# Fitting a minibinder to a RelE/ParE family toxin

The surface covered by this binder consisted of a strand near the target's N-terminus and the helices that follow it, a mix of hydrophobic, polar and charged side chains. The target was a RelE/ParE family toxin from a type II toxin-antitoxin system of *Lentilactobacillus kefiri*, and the 82-residue minibinder faced it with a beta sheet.

Target sequence: MEKYELLYTDSFANSLDTFISDWKKLKLSQKKIDQYVQKIFELVHSLEYFSDRFADVTDLYQFDQRTRRILIGRQYAIMYRVDQKSRRVYVGSLVSQTQMNFKF

Starting binder: DKEEEVVYSYVLLFSKFLKKKKKSKEAKIVSVRIKRRSENFYIIRATIELKDKNGKVKRYRVILFIYFSNGKPFIYFSVIEI

Predicted structure:
Amino acid sequence: MEKYELLYTDSFANSLDTFISDWKKLKLSQKKIDQYVQKIFELVHSLEYFSDRFADVTDLYQFDQRTRRILIGRQYAIMYRVDQKSRRVYVGSLVSQTQMNFKF
Amino acid sequence: DKEEEVVYSYVLLFSKFLKKKKKSKEAKIVSVRIKRRSENFYIIRATIELKDKNGKVKRYRVILFIYFSNGKPFIYFSVIEI
């Protein structure tokens, strides 16, 4: 069982920032926002091990590279890619589950 | 601001960690942008310069995510050489 290095992309950081701004505009409590942030990082951090366990969504979103998706409840998803040669996991965009057009 | 000073202290600790991980002699924080996203969550973008024993300099773009839960920090990061 090999530990993979996690790389949080600019897409992840920017999308997380946008979601937090949107949650504030929707008047979600700070406690609820913090719970979402905590859940996101718990799930992403777990990808250090067994990163192949989540669904391959390459064809669903028509990506040009193998891409996997972590679902967060019924509302959100996190995209990620595994590079086995470098033992790295690239963490991509946080999206809503109804969103169909986005960059990795 | 006391909260920003605390967060900056973690950036300093991270620079020391990165210096050790990269086996460098010196670390210099070139720039830091701290963005508070909630009461307990910060996104930090930094440029850190490492100098080896031969004087060779490498620069790294760093993203830190700092989340406080019950007063304890959880730190997540990425480092890219630039």

All structures and outcomes were computed predictions, untested by experiment. Below, residues belong to the binder unless marked as the target's.

## Trial 1: R37->I

R37, on the first strand, formed a salt bridge with target D17, lay against target I20 and hydrogen-bonded to target S21, but its charge sat near target K24.

The replacement was predicted to be beneficial, and the variant became the current lead. Isoleucine still rested on target D17 and I20, while N40 gained a hydrogen bond to target Q30. Relief of repulsion between positive charges may have outweighed the lost salt bridge.

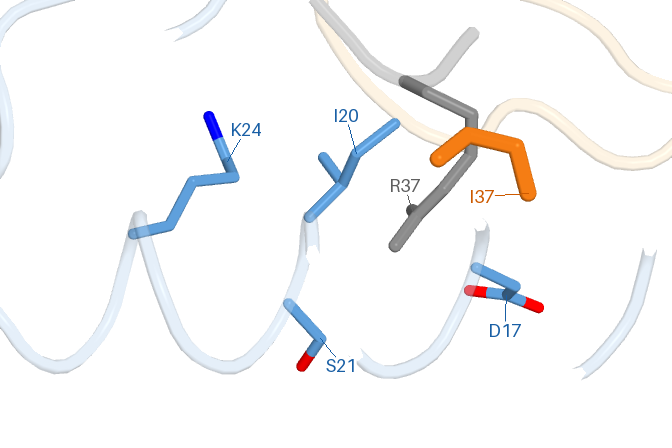
R37->I, with the old side chain in gray, the new in orange, and target D17, I20, S21 and K24 in blue. Only one of the repeated predictions is pictured each time, with dashes for its possible hydrogen bonds; the text counts only contacts that most of the models share.

## Trial 2: S69->V + I80->E

Neither S69, on the third strand, nor I80, on the fourth, touched the target consistently.

The pair scored far above the current lead and was kept. V69 grazed target D34 and Q38, and E80 leaned on target L7. Valine favors strands and may have steadied the sheet, but these modest contacts did not explain so large a gain, and neither replacement was tested alone.

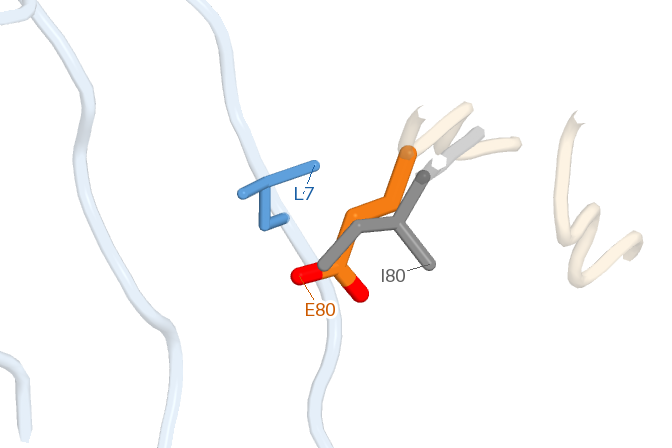
I80->E beside target L7.

## Trial 3: F65->I + Y67->F + F74->I

F65, on the third strand, covered target Y8, F12, A13 and F41. Nearby Y67 hydrogen-bonded to target D34 and contacted target V37, while F74 only brushed target Q38.

This combination was predicted to be strongly deleterious and was dropped. The binder could no longer be placed reliably, perhaps because it had lost both an aromatic ring over the hydrophobic patch and a hydrogen-bonding hydroxyl.

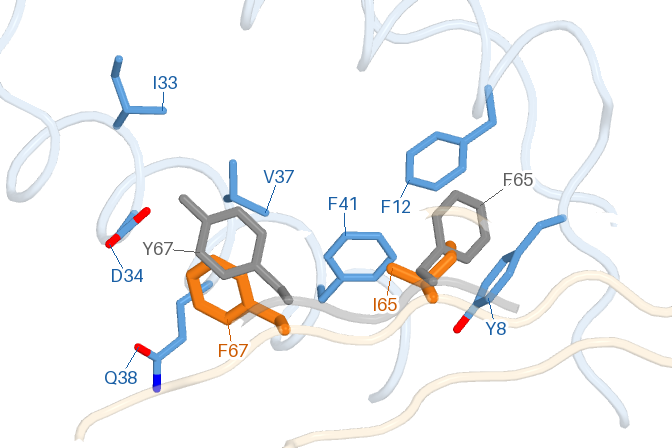
Y67->F and F65->I with target Y8, F12, D34, V37 and F41.

## Trial 4: S38->A + I63->K + S78->Y

S38 lightly touched target K24, as I63 did target Y8 and D10. S78, on the fourth strand, nestled against target L7 and Y8 and hydrogen-bonded to the latter's backbone.

Scoring far below the current lead, the variant had no dependable binding arrangement. Tyrosine may have been too bulky for serine's place against the target strand, although the added lysine could also have hurt.

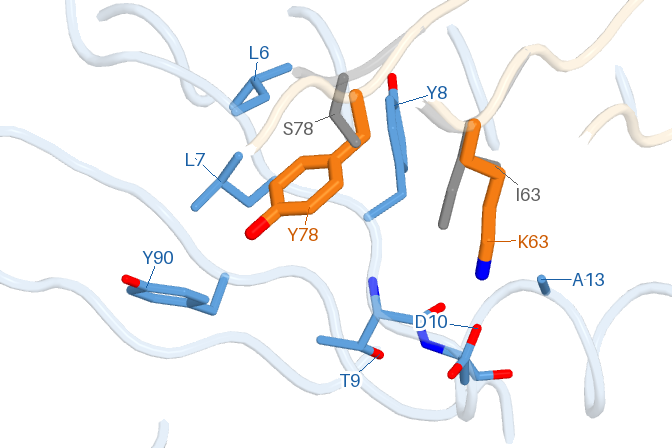
S78->Y and I63->K laid onto the earlier pose, near target L7, Y8 and D10.

## Trial 5: Y67->H

Y67 reached from the third strand to a target helix, contacting its D34 and V37 and hydrogen-bonding to the aspartate.

Histidine scored above tyrosine and was carried forward. It preserved those interactions, while S38 settled against target K24 and binder F41 gained contact with target V37 and F41. A smaller ring that could still donate a hydrogen bond possibly let its neighbors sit closer.

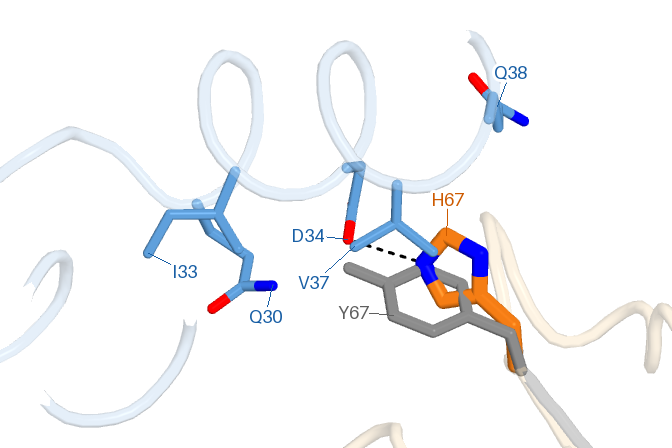
Y67->H facing target D34, V37 and Q38.

## Trial 6: F41->N + F65->D + V79->D

Binder F41, on the second strand, lay over target L16, I20, V37 and F41. F65 covered the adjoining patch around target Y8 and F12, and V79 skimmed target E5 and L7.

The predicted effect was severely deleterious, leaving the binder's position uncertain. Small polar or charged side chains were probably poor substitutes for aromatic rings here, since burying them costs favorable interactions with water.

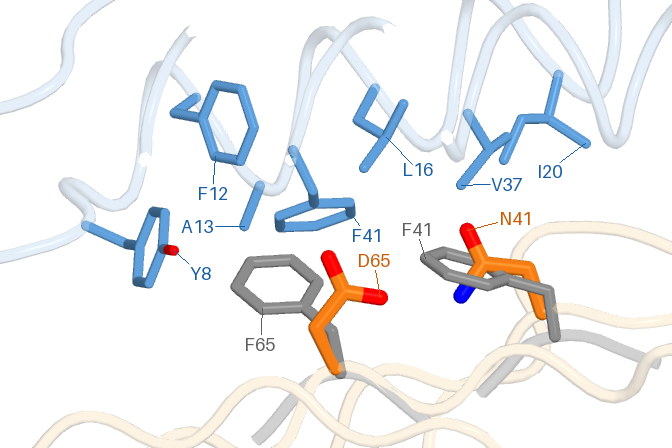
F65->D and F41->N laid onto the earlier pose, with target Y8, F12, L16, I20, V37 and F41.

## Trial 7: I43->K + S78->I

I43, on the second strand, rested on target A13, and S78 held its hydrogen bond to the backbone of target Y8.

The variant scored far below the current lead and was modelled in a different orientation. K43 now hydrogen-bonded to target Q38, and I78 met target I20 and V37. A charge at a nonpolar contact, the missing hydroxyl, or both may have disfavored the original fit.

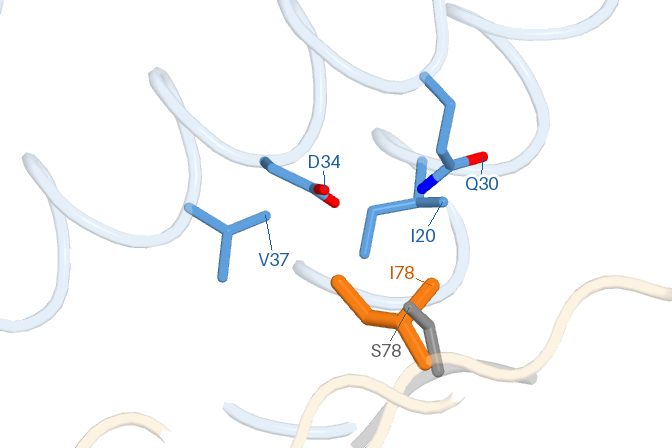
S78->I near target I20 and V37, with the old binder laid onto the new pose.

## Trial 8: I37->T + F41->I

I37 contacted target D17 and I20, while binder F41 spanned target L16, I20, V37 and F41.

Together the replacements were predicted to be neutral, so the current lead stayed. I41 reached only target I20 and V37, but T37 gained a hydrogen bond to target D17, which I43 now also touched. These additions may have offset the reduced hydrophobic coverage.

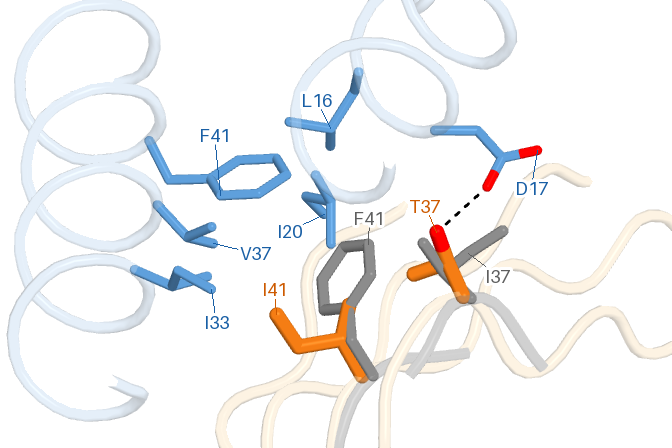
F41->I and I37->T with target L16, D17, I20 and V37.

## Trial 9: I37->L + F41->L + F77->Y

I37 and F41, which shared target I20, were changed along with F77, a fourth-strand residue in faint contact with target Y8.

The result was about level with the current lead and was not kept. L41 retained only target V37, while L37 lay against target L16 and D17. Leucine at 37 perhaps covered some of the surface that the phenylalanine had vacated.

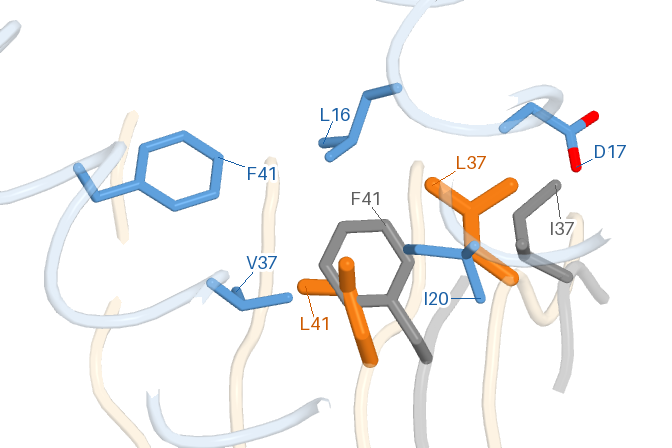
F41->L and I37->L with target L16, D17, I20 and V37.

## Trial 10: F77->Y

F77, at the fringe of target Y8, was next replaced alone.

The prediction was neutral, and phenylalanine stayed. Tyrosine made the same glancing contact, so its hydroxyl apparently found no useful partner.

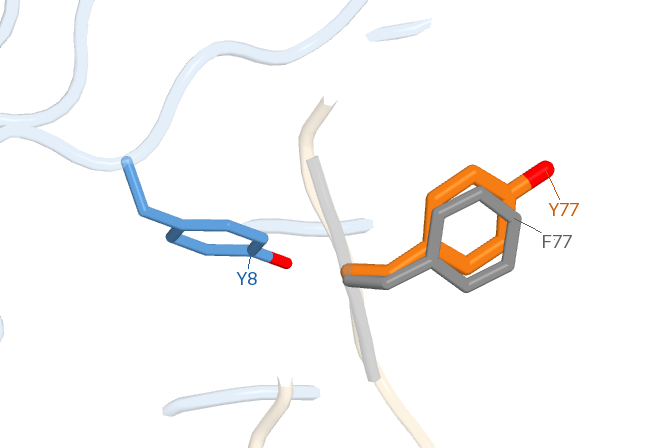
F77->Y beside target Y8.

## Trial 11: I37->H + R45->N + H67->N

I37 sat on target D17 and I20, and H67 hydrogen-bonded to target D34. R45, on the second strand, formed a salt bridge with target D10 and a hydrogen bond with target N14.

This set scored far below the current lead. H37 kept isoleucine's contacts and hydrogen-bonded to target D17, but N45 lost steady contact and N67 only skimmed the target helix. Asparagine was plausibly too short at either position, and it lacked arginine's charge.

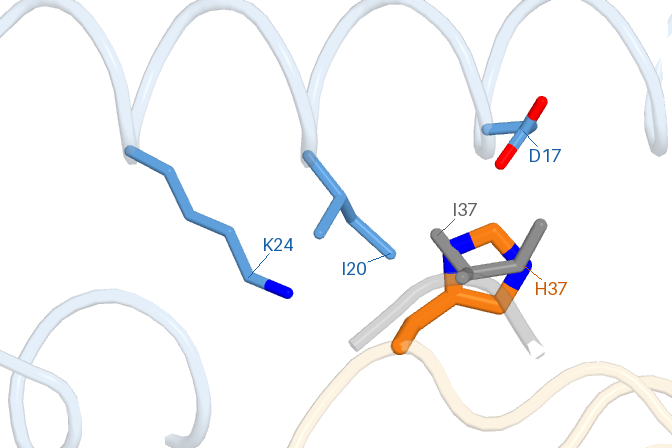
I37->H with target D17, I20 and K24.

## Trial 12: R45->F + R61->Y + F77->M

R45 engaged target D10 and N14, whereas R61, on the third strand, had no lasting partner and F77 just reached target Y8.

The replacements were predicted to be highly deleterious, and no trustworthy placement emerged. Phenylalanine could not reproduce arginine's polar interactions, making the loss of R45 a suspect again, though it was never isolated.

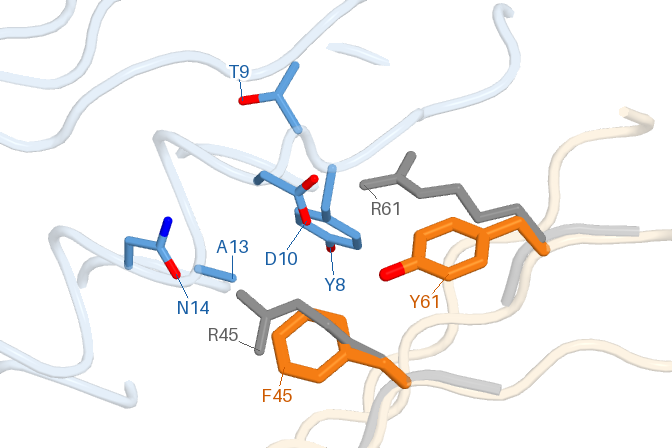
R45->F and R61->Y laid onto the earlier pose, near target D10, A13 and N14.

## Trial 13: F41->N + Y76->I

Binder F41 bridged hydrophobic residues on the target's helices, and Y76, on the fourth strand, leaned on target F41 and H45.

The design fell far below the current lead, with its docking left unresolved. Since variants with isoleucine or leucine at 41 had been tolerated, asparagine's polarity was a likely problem, but losing the Y76 ring may also have mattered.

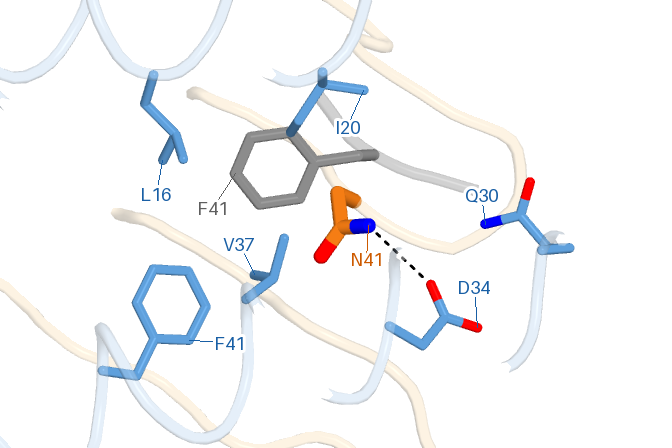
F41->N among target L16, I20, V37 and F41.

## Trial 14: R61->K

R61 made no persistent contact with the target.

Lysine was predicted to be neutral and was not adopted. It did form a salt bridge with target D10, which may have added little because R45 already paired with that aspartate.

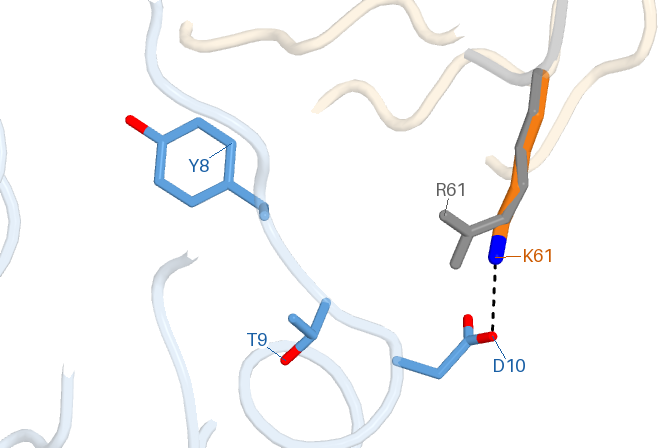
R61->K near target Y8, T9 and D10.

## Trial 15: R61->N

The same unengaged arginine was exchanged for a shorter, uncharged residue.

This variant scored about the same as the current lead, which remained in place. N61 also found no regular partner, suggesting that the interface did not depend on a charge here.

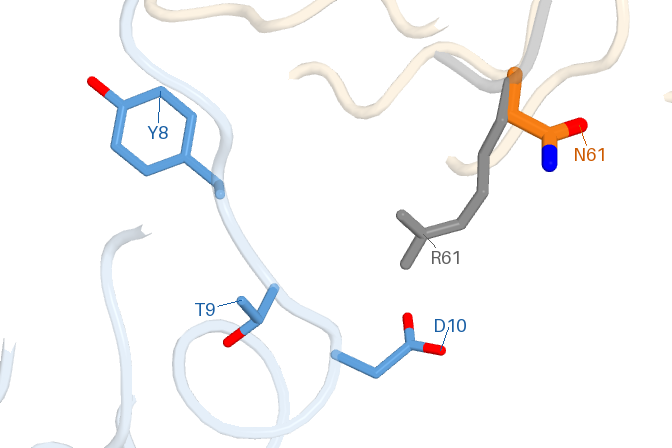
R61->N near target Y8, T9 and D10.

## Trial 16: F14->V + F77->Y + E80->K

F14, in the binder's first helix, had no stable target contact. F77 grazed target Y8, and E80 lay against target L7.

The combination was predicted to be beneficial, and all three replacements were kept. V14 remained out of contact, while Y77 and K80 only brushed target Y8 and L7, respectively, so the contacts offered no explanation. F77->Y had been neutral alone, pointing to the other replacements or a joint effect.

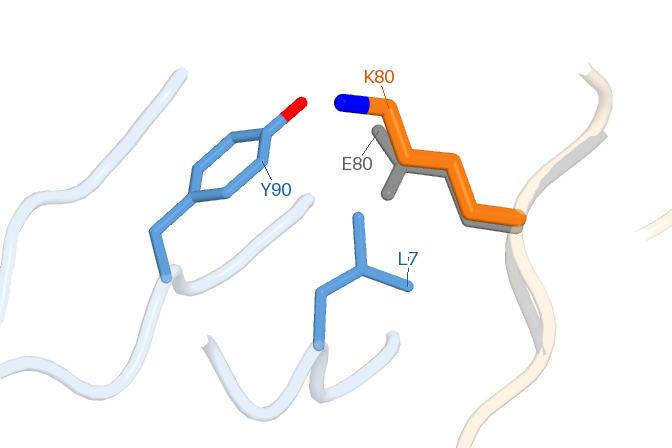
E80->K with target L7 and Y90.

## Trial 17: S38->A

S38, at the end of the first strand, rested against target K24.

Alanine made no appreciable difference to the prediction, and serine was retained. A38 only lightly met target I20 and K24, and I37 lost contact with target I20. The hydroxyl appeared to be dispensable.

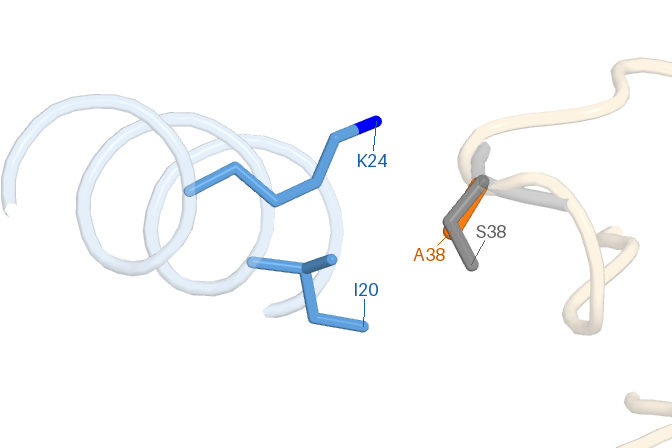
S38->A with target I20 and K24.

## The final design

The best design came from trial 16 and scored far above the start, with a confidently predicted interface. It carried F14->V + R37->I + Y67->H + S69->V + F77->Y + I80->K.

Final binder: DKEEEVVYSYVLLVSKFLKKKKKSKEAKIVSVRIKRISENFYIIRATIELKDKNGKVKRYRVILFIHFVNGKPFIYYSVKEI

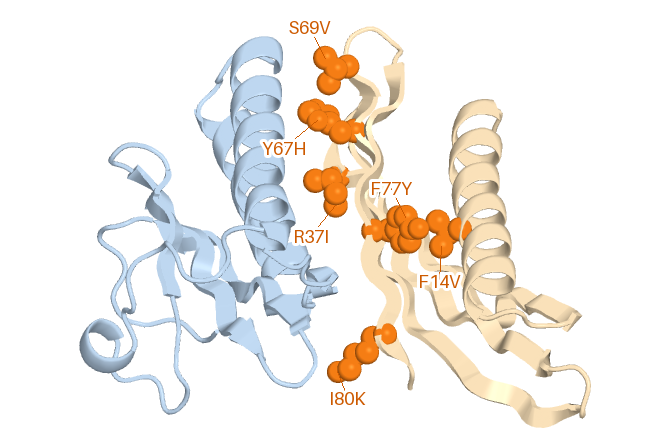
The final complex, with the target in pale blue, the binder in pale orange and side chains that differ from the start as orange spheres.

## What this target wants from a binder

The predictions favored a hydrophobic center, with binder F41, F65 and Y76 covering target Y8, F12, L16, I20, V37 and F41, and binder I43 on target A13. Aliphatic residues at 41 were tolerated alongside changes at 37.

Around that center, the favored designs kept polar groups of suitable reach: a long, positive R45 for target D10 and N14, histidine at 67 for target D34, and a small S78 for the backbone of target Y8. K35 paired with target D17, and N40 with target Q30 and D34, though neither was varied. Isoleucine was preferred to arginine at 37. Valine at 69 arrived with the largest gain, while position 80 showed no clear charge preference.

The predictions argued against polar or charged residues at 41, 43 and 65, bulk at 78, and removal of R45, although each of these warnings came from several replacements made together.